The target was a bacterial HEAT repeat domain-containing protein, or possibly one domain of it: MRDRYEPESAFVKAIIAEEVPLSGSEWADHNLQRLIELTRDDIVSNRDWAAFLLAQEDADTPAVRDALLHAASDREAIVRAEAVLGLAKRDALLA

The starting antibody Fv, numbered sequentially along each chain, was: VH: EVQLQQSGPVLVKPGASVKISCKASGYYDILGPLHWVRQSNGKSLEWIGRIYPRKGYPSYKHNFKDKASLTVDKSSSTAYMELHSLTSEDSAVYYCARKQLKYWGQGTTLTVSS VL: QAVVTQESALTTSPGETVTLTCRSSTGAITEFNNLNWVQEKPDHLFTGLIAGISKRNPGVPARFSGSLIGDKAALTITGAQTEDEAIYFCALGIDGTTVFGGGTKLTVL

Predicted structure:
């Protein structure tokens, strides 16, 4: 086992463990909204992982884009990097 | 569209180690978790573990913690699973899969013969 | 240890509606679970059909749908076609791992 950068949020940990769905039900839609809100969390590890997890999602809604756009101006470079990748992925699919 | 290309079939003796590769075709194809799964004798599937390529955050099913090691080379978009201390019971077809098990590699046949 | 159970085999005919089920030994499968449906066609051709309970992956025919029926997850094929003959697995997220069902062999005659 390797030491690894982890979020402090138990909810984000559950998503990383793939125990919590982000699509396929009303509960999953609620979870996606909670994840979007965590891109604005006070704790950098939660914002970083939230941006990363949103970036990998197929969902491309205005709410997801707005969250990634906001995270792309985050004060922390690691959060900005994940957000930029998520936006670039979405723009590449549209091109 | 995501394509996952795995390394070719392997024949080894008991006690050996092998390293199986899984290469993604596109730059953005490395986002999200990569799963490793095996299918023994054309039947049930066993989940081995998961790694997040950009975060390098491996997780293993308990019975595979000492059997498998998952790594990623980000520069080549290639994930690796190393399997240790092989026995005939490890003979199977090994798959990588991405995006909530949507896209699968073609499989790598491992034969461990005495 | 969690066990995920599926019908071992089902037979249907072209145009018929068939439902495959997936049950967990740990309790009811609900909307709170992370579950996927995967299709294996001949020669080990695997593809994911459903992510979560009901979200069809892009490119998957509309005749495939996912749902909950009582305590089980279900995959329904409405108007089965001969090319749907395959093995279908459900995969359930449990304790940070993924547990596959034993697979259902669907025959379409």
């Amino acid at each position: 086992m390797r030491d690894r950068y982890e979020p402090e949020s138990a909810f984000v940990k559950a998503i990383i463990a793939e125990e919590v769905p982000l699509s396929g039900s009303e509960w999953a839609d609620h979870n996606l909204q909670r994840l979007i809100e965590l891109t604005r969390d006070d704790i950098v590890s939660n914002r970083d992982w939230a941006a990363f997890l949103l970036a990998q999602e197929d969902a491309d809604t205005p709410a997801v884009r707005d969250a990634l756009l906001h995270a792309a101006s985050d004060r922390e470079a690691i959060v900005r990097a994940e957000a930029v990748l998520g936006l670039a992925k979405r723009d590449a699919l549209l091109a | 569209e995501v394509q996952l290309q795995q390394s070719g079939p392997v024949l080894v003796k008991p006690g050996a180690s092998v390293k199986i590769s899984c290469k993604a075709s596109g730059y953005y194809d490395i986002l999200g978790p990569l799963h490793w799964v095996r299918q023994s004798n054309g039947k049930s599937l066993e989940w081995i573990g998961r790694i997040y390529p950009r975060k390098g955050y491996p997780s293993y099913k308990h019975n595979f913690k000492d059997k498998a090691s998952l790594t990623v080379d980000k520069s080549s978009s290639t994930a690796y699973m190393e399997l240790h201390s092989l026995t005939s019971e490890d003979s199977a077809v090994y798959y990588c899969a991405r995006k909530q098990l949507k896209y699968w590699g073609q499989g790598t046949t491992l034969t461990v013969s005495s | 240890q969690a066990v995920v159970t599926q019908e071992s085999a089902l037979t249907t005919s072209p145009g018929e509606t068939v439902t495959l089920t997936c049950r967990s030994s740990t309790g009811a499968i609900t909307e709170f679970n992370n579950l996927n449906w995967v299709q294996e066609k001949p020669d080990h051709l695997f593809t994911g059909l459903i992510a979560g309970i009901s979200k069809r992956n892009p490119g998957v025919p509309a005749r495939f749908s996912g749902s909950l029926i009582g305590d089980k997850a279900a995959l329904t094929i409405t108007g089965a076609q001969t090319e749907d003959e395959a093995i279908y697995f459900c995969a359930l997220g449990i304790d940070g791992t993924t547990v596959f069902g034993g697979g259902t062999k669907l025959t379409v005659l």

All structures and binding outcomes described here were predicted by computation, and none was measured.

Benchmarked against the parent (the best design so far, here the starting Fv), the VH K55->W + VH K99->D + VL N34->S mutant ranked far lower for predicted binding. VH K55 in CDR-H2 had formed salt bridges with target D48 and E82, whereas tryptophan only packed against target Y5, E6 and W49. In CDR-H3, VH D99 lost the lysine's salt bridge to target D58, and VL S34 made less contact than asparagine. Removing two positive charges that faced acidic residues was a plausible cause, although no mutation was tested alone.

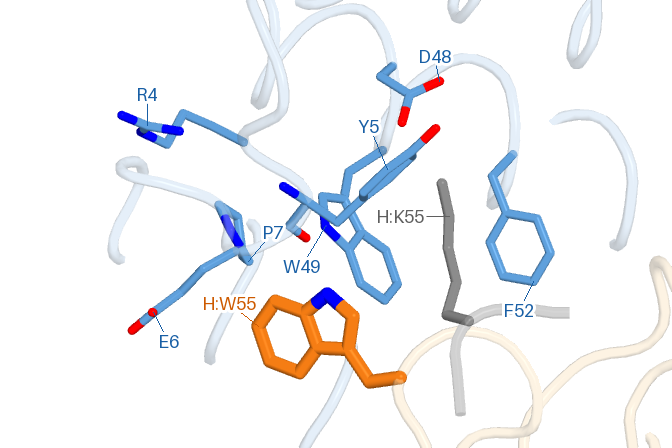
VH K55->W near target Y5, E6, D48 and W49, with the old side chain in gray, the new in orange and target residues in blue. Here and below, any dashes link polar atoms that lie close in one sampled model; the description keeps to bonds found in a majority of the models.

With VL N34->S + VL G93->L, the predicted association with the target deteriorated. Serine in CDR-L1 kept the hydrogen bond to the backbone of target E18 but gave up the asparagine's packing against E18, E19 and P21. Leucine in CDR-L3 packed against target E18, while nearby VL D95 lost its backbone hydrogen bond to E19. The pair apparently fitted this acidic loop less well.

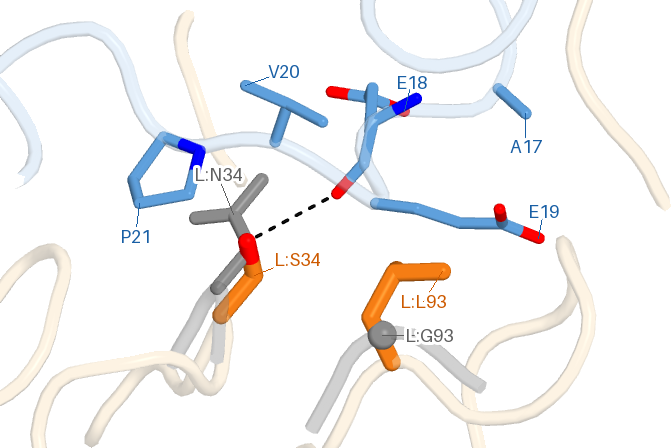
VL N34->S + VL G93->L beside target E18, E19 and P21.

When VH G56->T + VL G96->W were made, binding was predicted to be comparable, and the parent was kept. Threonine only grazed target R4. Tryptophan preserved the backbone hydrogen bond to target E19 and added packing against K13 and A17. There was evidently room for a large ring here, but the extra contact brought no clear gain.

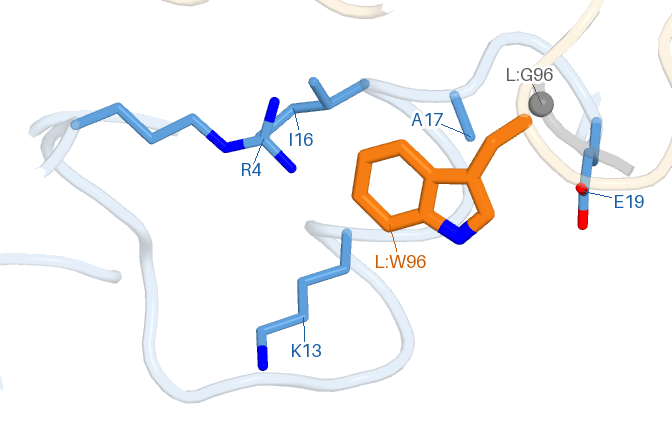
VL G96->W with target K13, A17 and E19.

Against the parent, the VH Y28->P + VH R50->K mutant ranked far lower for predicted binding. Proline in CDR-H1 abandoned the tyrosine's contacts with target A88, K89 and A92. Lysine in CDR-H2 retained the salt bridge to target E18 and hydrogen-bonded to the I16 backbone, but lost the arginine's packing against A17 and E18. VH H35 also lost its hydrogen bond to target E18. Keeping the charge was insufficient in this pair, perhaps because the broad guanidinium group mattered as well.

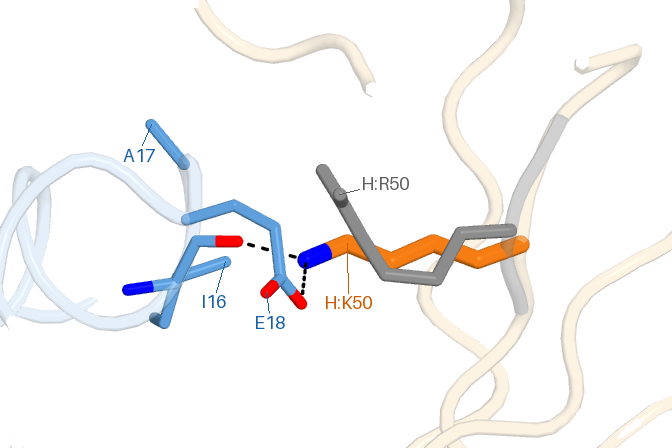
VH R50->K near target I16, A17 and E18.

With VH G56->E + VL F32->R, the predicted association improved, and this mutant became the parent. VH E56 made no steady contact, while VL R32 in CDR-L1 lay against target W27, as phenylalanine had. Arginine can form a cation–π interaction with tryptophan and may also have suited the acidic surroundings. Packing appeared between VH Y57 and target Y5, and between VL E31 and target S25, but neither mutation could be credited separately.

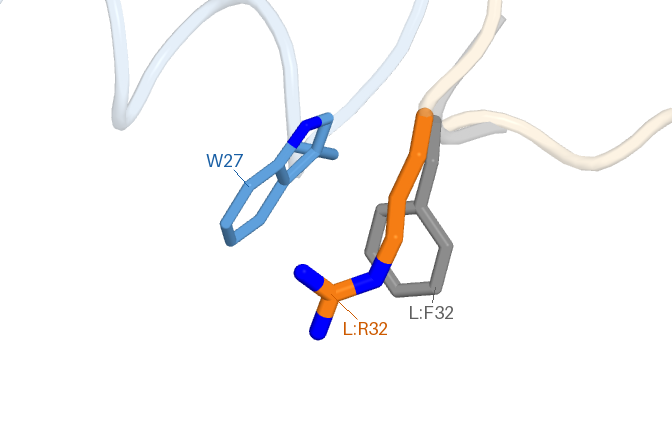
VL F32->R beside target W27.

When VH Y52->K + VL I53->W + VL I94->L were made, binding was predicted to be much poorer. VH Y52 in CDR-H2 had rested against target I16 and F52 and hydrogen-bonded to the I16 backbone. Lysine reached both residues and W49, but lost that bond and put a charge among nonpolar groups. The two VL side chains scarcely met the target, making the tyrosine's loss the likeliest explanation.

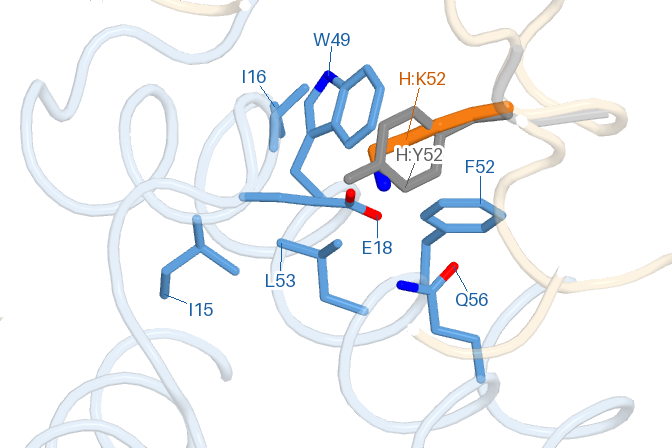
VH Y52->K among target I16, W49 and F52.

Benchmarked against the parent, the VH R50->I + VL N34->G + VL G93->I mutant ranked far lower for predicted binding. Both isoleucines packed against target E18, but the arginine's salt bridge was gone. VL G34 made only a backbone hydrogen bond, to target E19. Hydrocarbon was probably a poor substitute for polar partners around the glutamate.

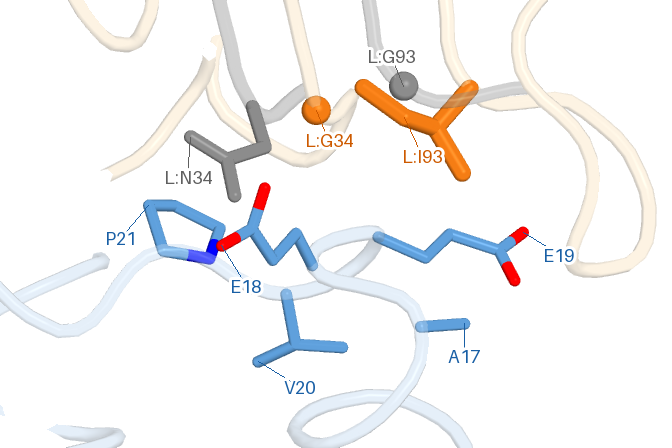
VL N34->G + VL G93->I beside target E18 and E19.

With VH P33->K + VH Y57->D + VH P58->W, the predicted association held, and the parent stayed. VH Y57 had spanned target R4, Y5, E6, I16 and W49, whereas aspartate reached only W49. VH W58 lost the backbone hydrogen bond to target R4, and VH Y28 lost packing against target A88 and K89. A new salt bridge from VH K33 in CDR-H1 to target E18 may have offset these losses.

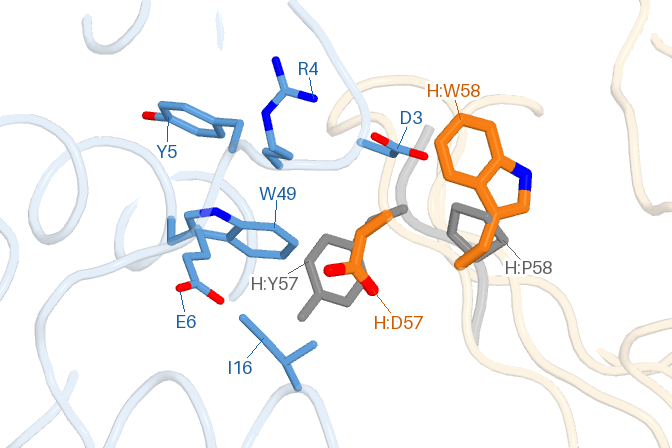
VH Y57->D + VH P58->W near target R4, E6, I16 and W49.

When VH G32->D + VH P58->A + VL N33->S were made, binding was predicted to be comparable, so none was adopted. Aspartate, like glycine, only brushed target Q56, and serine gave up marginal contacts with target E19 and P21. Alanine kept the hydrogen bond to target R4, a backbone interaction that did not require proline.

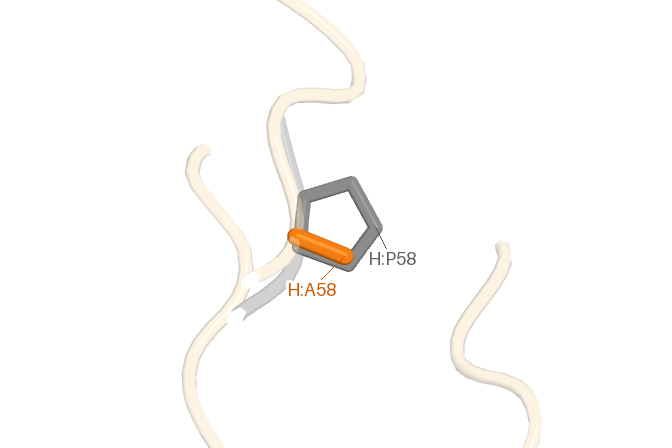
VH P58->A, with no target residue near enough to be drawn.

Relative to the parent, the VH R50->V + VH Y57->L mutant ranked far lower for predicted binding. Valine made no steady contact, removing the salt bridge to target E18, and leucine reached only target R4 and W49. Since VH Y57 had been replaced without a net penalty in an earlier combination, the missing arginine was the stronger suspect.

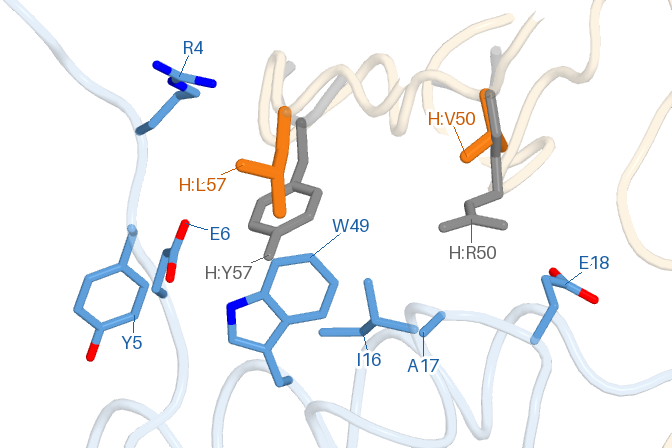
VH R50->V + VH Y57->L with target R4, A17, E18 and W49.

With VH K55->D + VL N33->P, the predicted association held, leaving the parent in place. The charge reversal removed salt bridges to target D48 and E82, but aspartate paired with target R4 while neighboring VH R54 picked up D48. Proline remained peripheral, like the asparagine before it. The lysine thus appeared replaceable when other ion pairs formed.

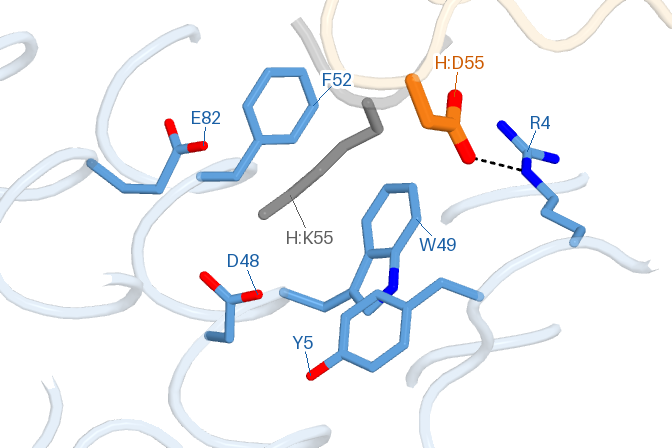
VH K55->D near target R4, D48, W49 and E82.

When VH P33->H + VH Y52->S were made, binding was predicted to be much poorer. Histidine packed against target E18, but serine hardly reached target I16 and lost both the backbone hydrogen bond and the contact with F52. As with lysine, the result suggested that this site needed tyrosine's combination of ring and hydroxyl.

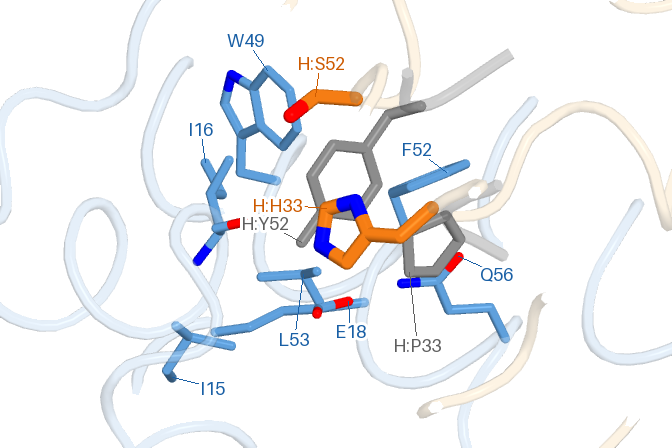
VH P33->H + VH Y52->S near target I16, E18 and F52.

Benchmarked against the parent, the VH G32->Y + VH P58->I mutant ranked higher for predicted binding and replaced it. Where glycine in CDR-H1 had barely reached target Q56, tyrosine packed against it and hydrogen-bonded to D58 and K89. Isoleucine preserved the backbone bond to target R4. The ring probably filled space that glycine and aspartate had left open, although its effect was not isolated.

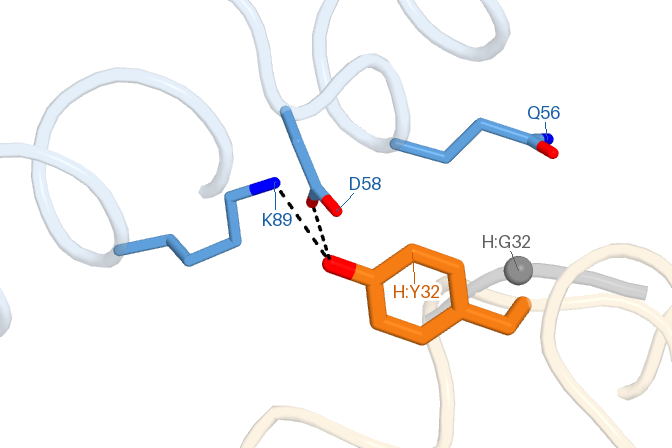
VH G32->Y with target Q56, D58 and K89.

With VH I30->L + VH P33->A + VH L101->Y, the predicted association improved, and all three were carried forward. VH L30 and VH Y101 made no steady contact. Alanine, which has the backbone NH that proline lacks, formed a backbone hydrogen bond to target Q56, and VH Y32 gained packing against target F52 and A55. CDR-H1 may have settled more closely onto the helix, though the distant mutations could also have contributed.

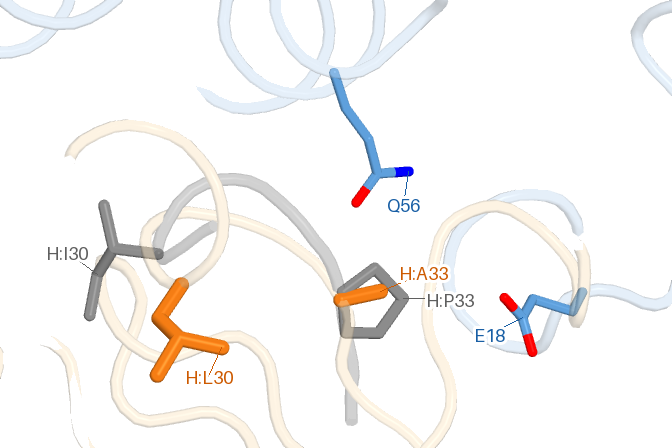
VH I30->L + VH P33->A with target E18 and Q56.

When VL I53->T + VL G96->M were made, binding was predicted to be comparable, and the parent was retained. Threonine in CDR-L2 only skimmed target G24 and S25. Methionine packed against target A17 and kept the backbone bond to E19, echoing the tolerance seen with tryptophan.

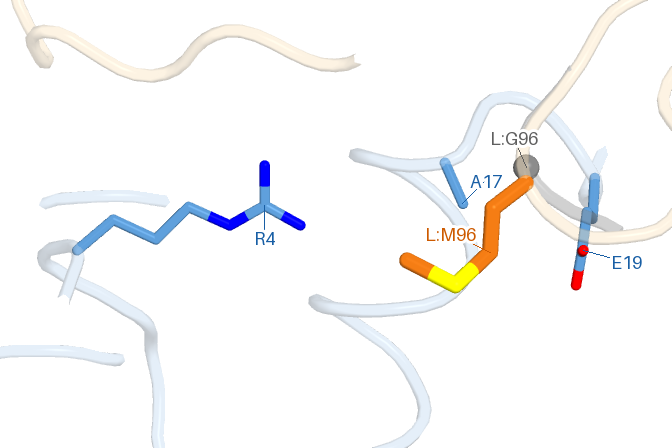
VL G96->M beside target A17 and E19.

Against the parent, the VH Y32->R + VH K55->Y + VH Y57->R mutant ranked far lower for predicted binding. VH R32 lost packing against target F52 and A55 and brought positive charge close to K89. VH Y55 exchanged its two salt bridges for a hydrogen bond to target D48 and some additional packing. A new salt bridge from VH R57 to target E6 apparently could not compensate.

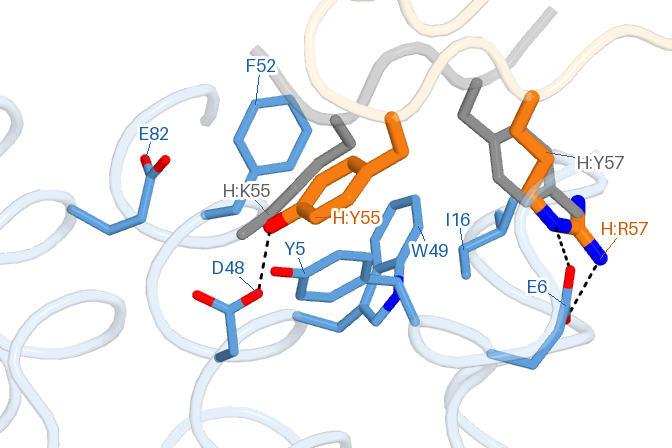
VH K55->Y + VH Y57->R near target E6, D48, W49 and E82.

With VH R50->S + VH K55->T + VL R32->Y, the predicted association deteriorated sharply. Serine no longer contacted target E18, and threonine touched only W49, leaving D48 and E82 without their lysine partner. VL Y32 still packed against target W27, so the lost salt bridges offered the simplest explanation.

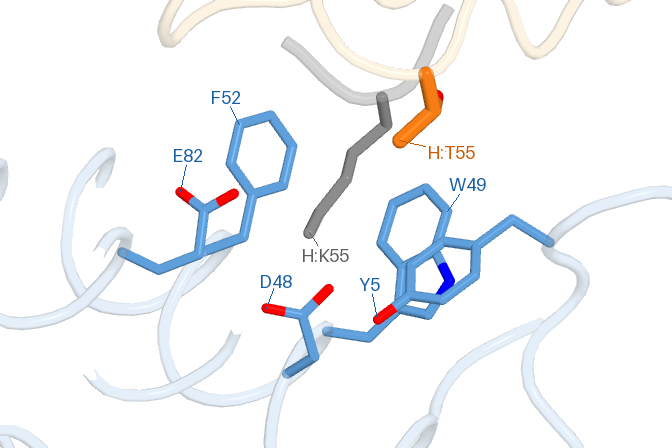
VH K55->T near target D48, W49 and E82.

The best design combined VH I30->L + VH G32->Y + VH P33->A + VH G56->E + VH P58->I + VH L101->Y + VL F32->R. It was predicted to bind far better than the starting Fv, with a confidently modelled interface: VH: EVQLQQSGPVLVKPGASVKISCKASGYYDLLYALHWVRQSNGKSLEWIGRIYPRKEYISYKHNFKDKASLTVDKSSSTAYMELHSLTSEDSAVYYCARKQYKYWGQGTTLTVSS VL: QAVVTQESALTTSPGETVTLTCRSSTGAITERNNLNWVQEKPDHLFTGLIAGISKRNPGVPARFSGSLIGDKAALTITGAQTEDEAIYFCALGIDGTTVFGGGTKLTVL

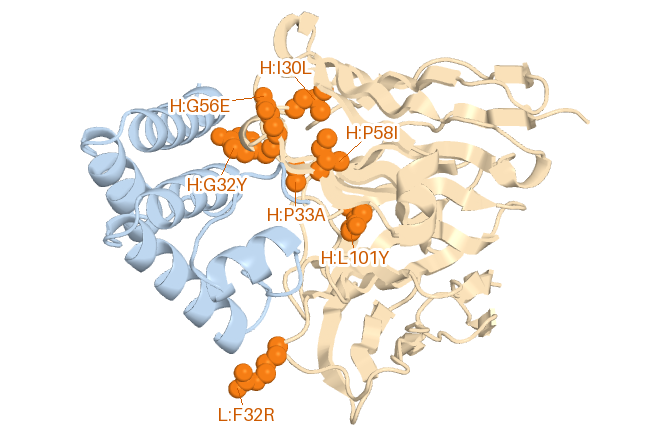
The final complex, with the target in pale blue, the binder in pale orange and side chains that differ from the start as orange spheres.

Because mutations were made in groups, the preferences at individual positions remained inferences. The predictions favored polar partners around target E18, namely VH R50, VH H35 and VL N34, and every mutant lacking that arginine fared much worse. They favored tyrosine at VH 52 against target I16 and F52, and tyrosine at VH 32, followed by alanine, against target F52, A55 and Q56. Basic side chains at VH 54, 55 and 99 matched target E82, D48 and D58, although VH K55 could give way when alternative salt bridges formed. VL R32 suited target W27, while VH Y28 and VH Y57 supplied aromatic packing whose loss could sometimes be offset. VH 58 and VL 96 bonded through their backbones and accepted several side chains. The predictions argued against removing salt bridges without replacement, putting small or charged residues at VH 52, shortening VL N34, and placing positive charge at VH 32 beside target K89.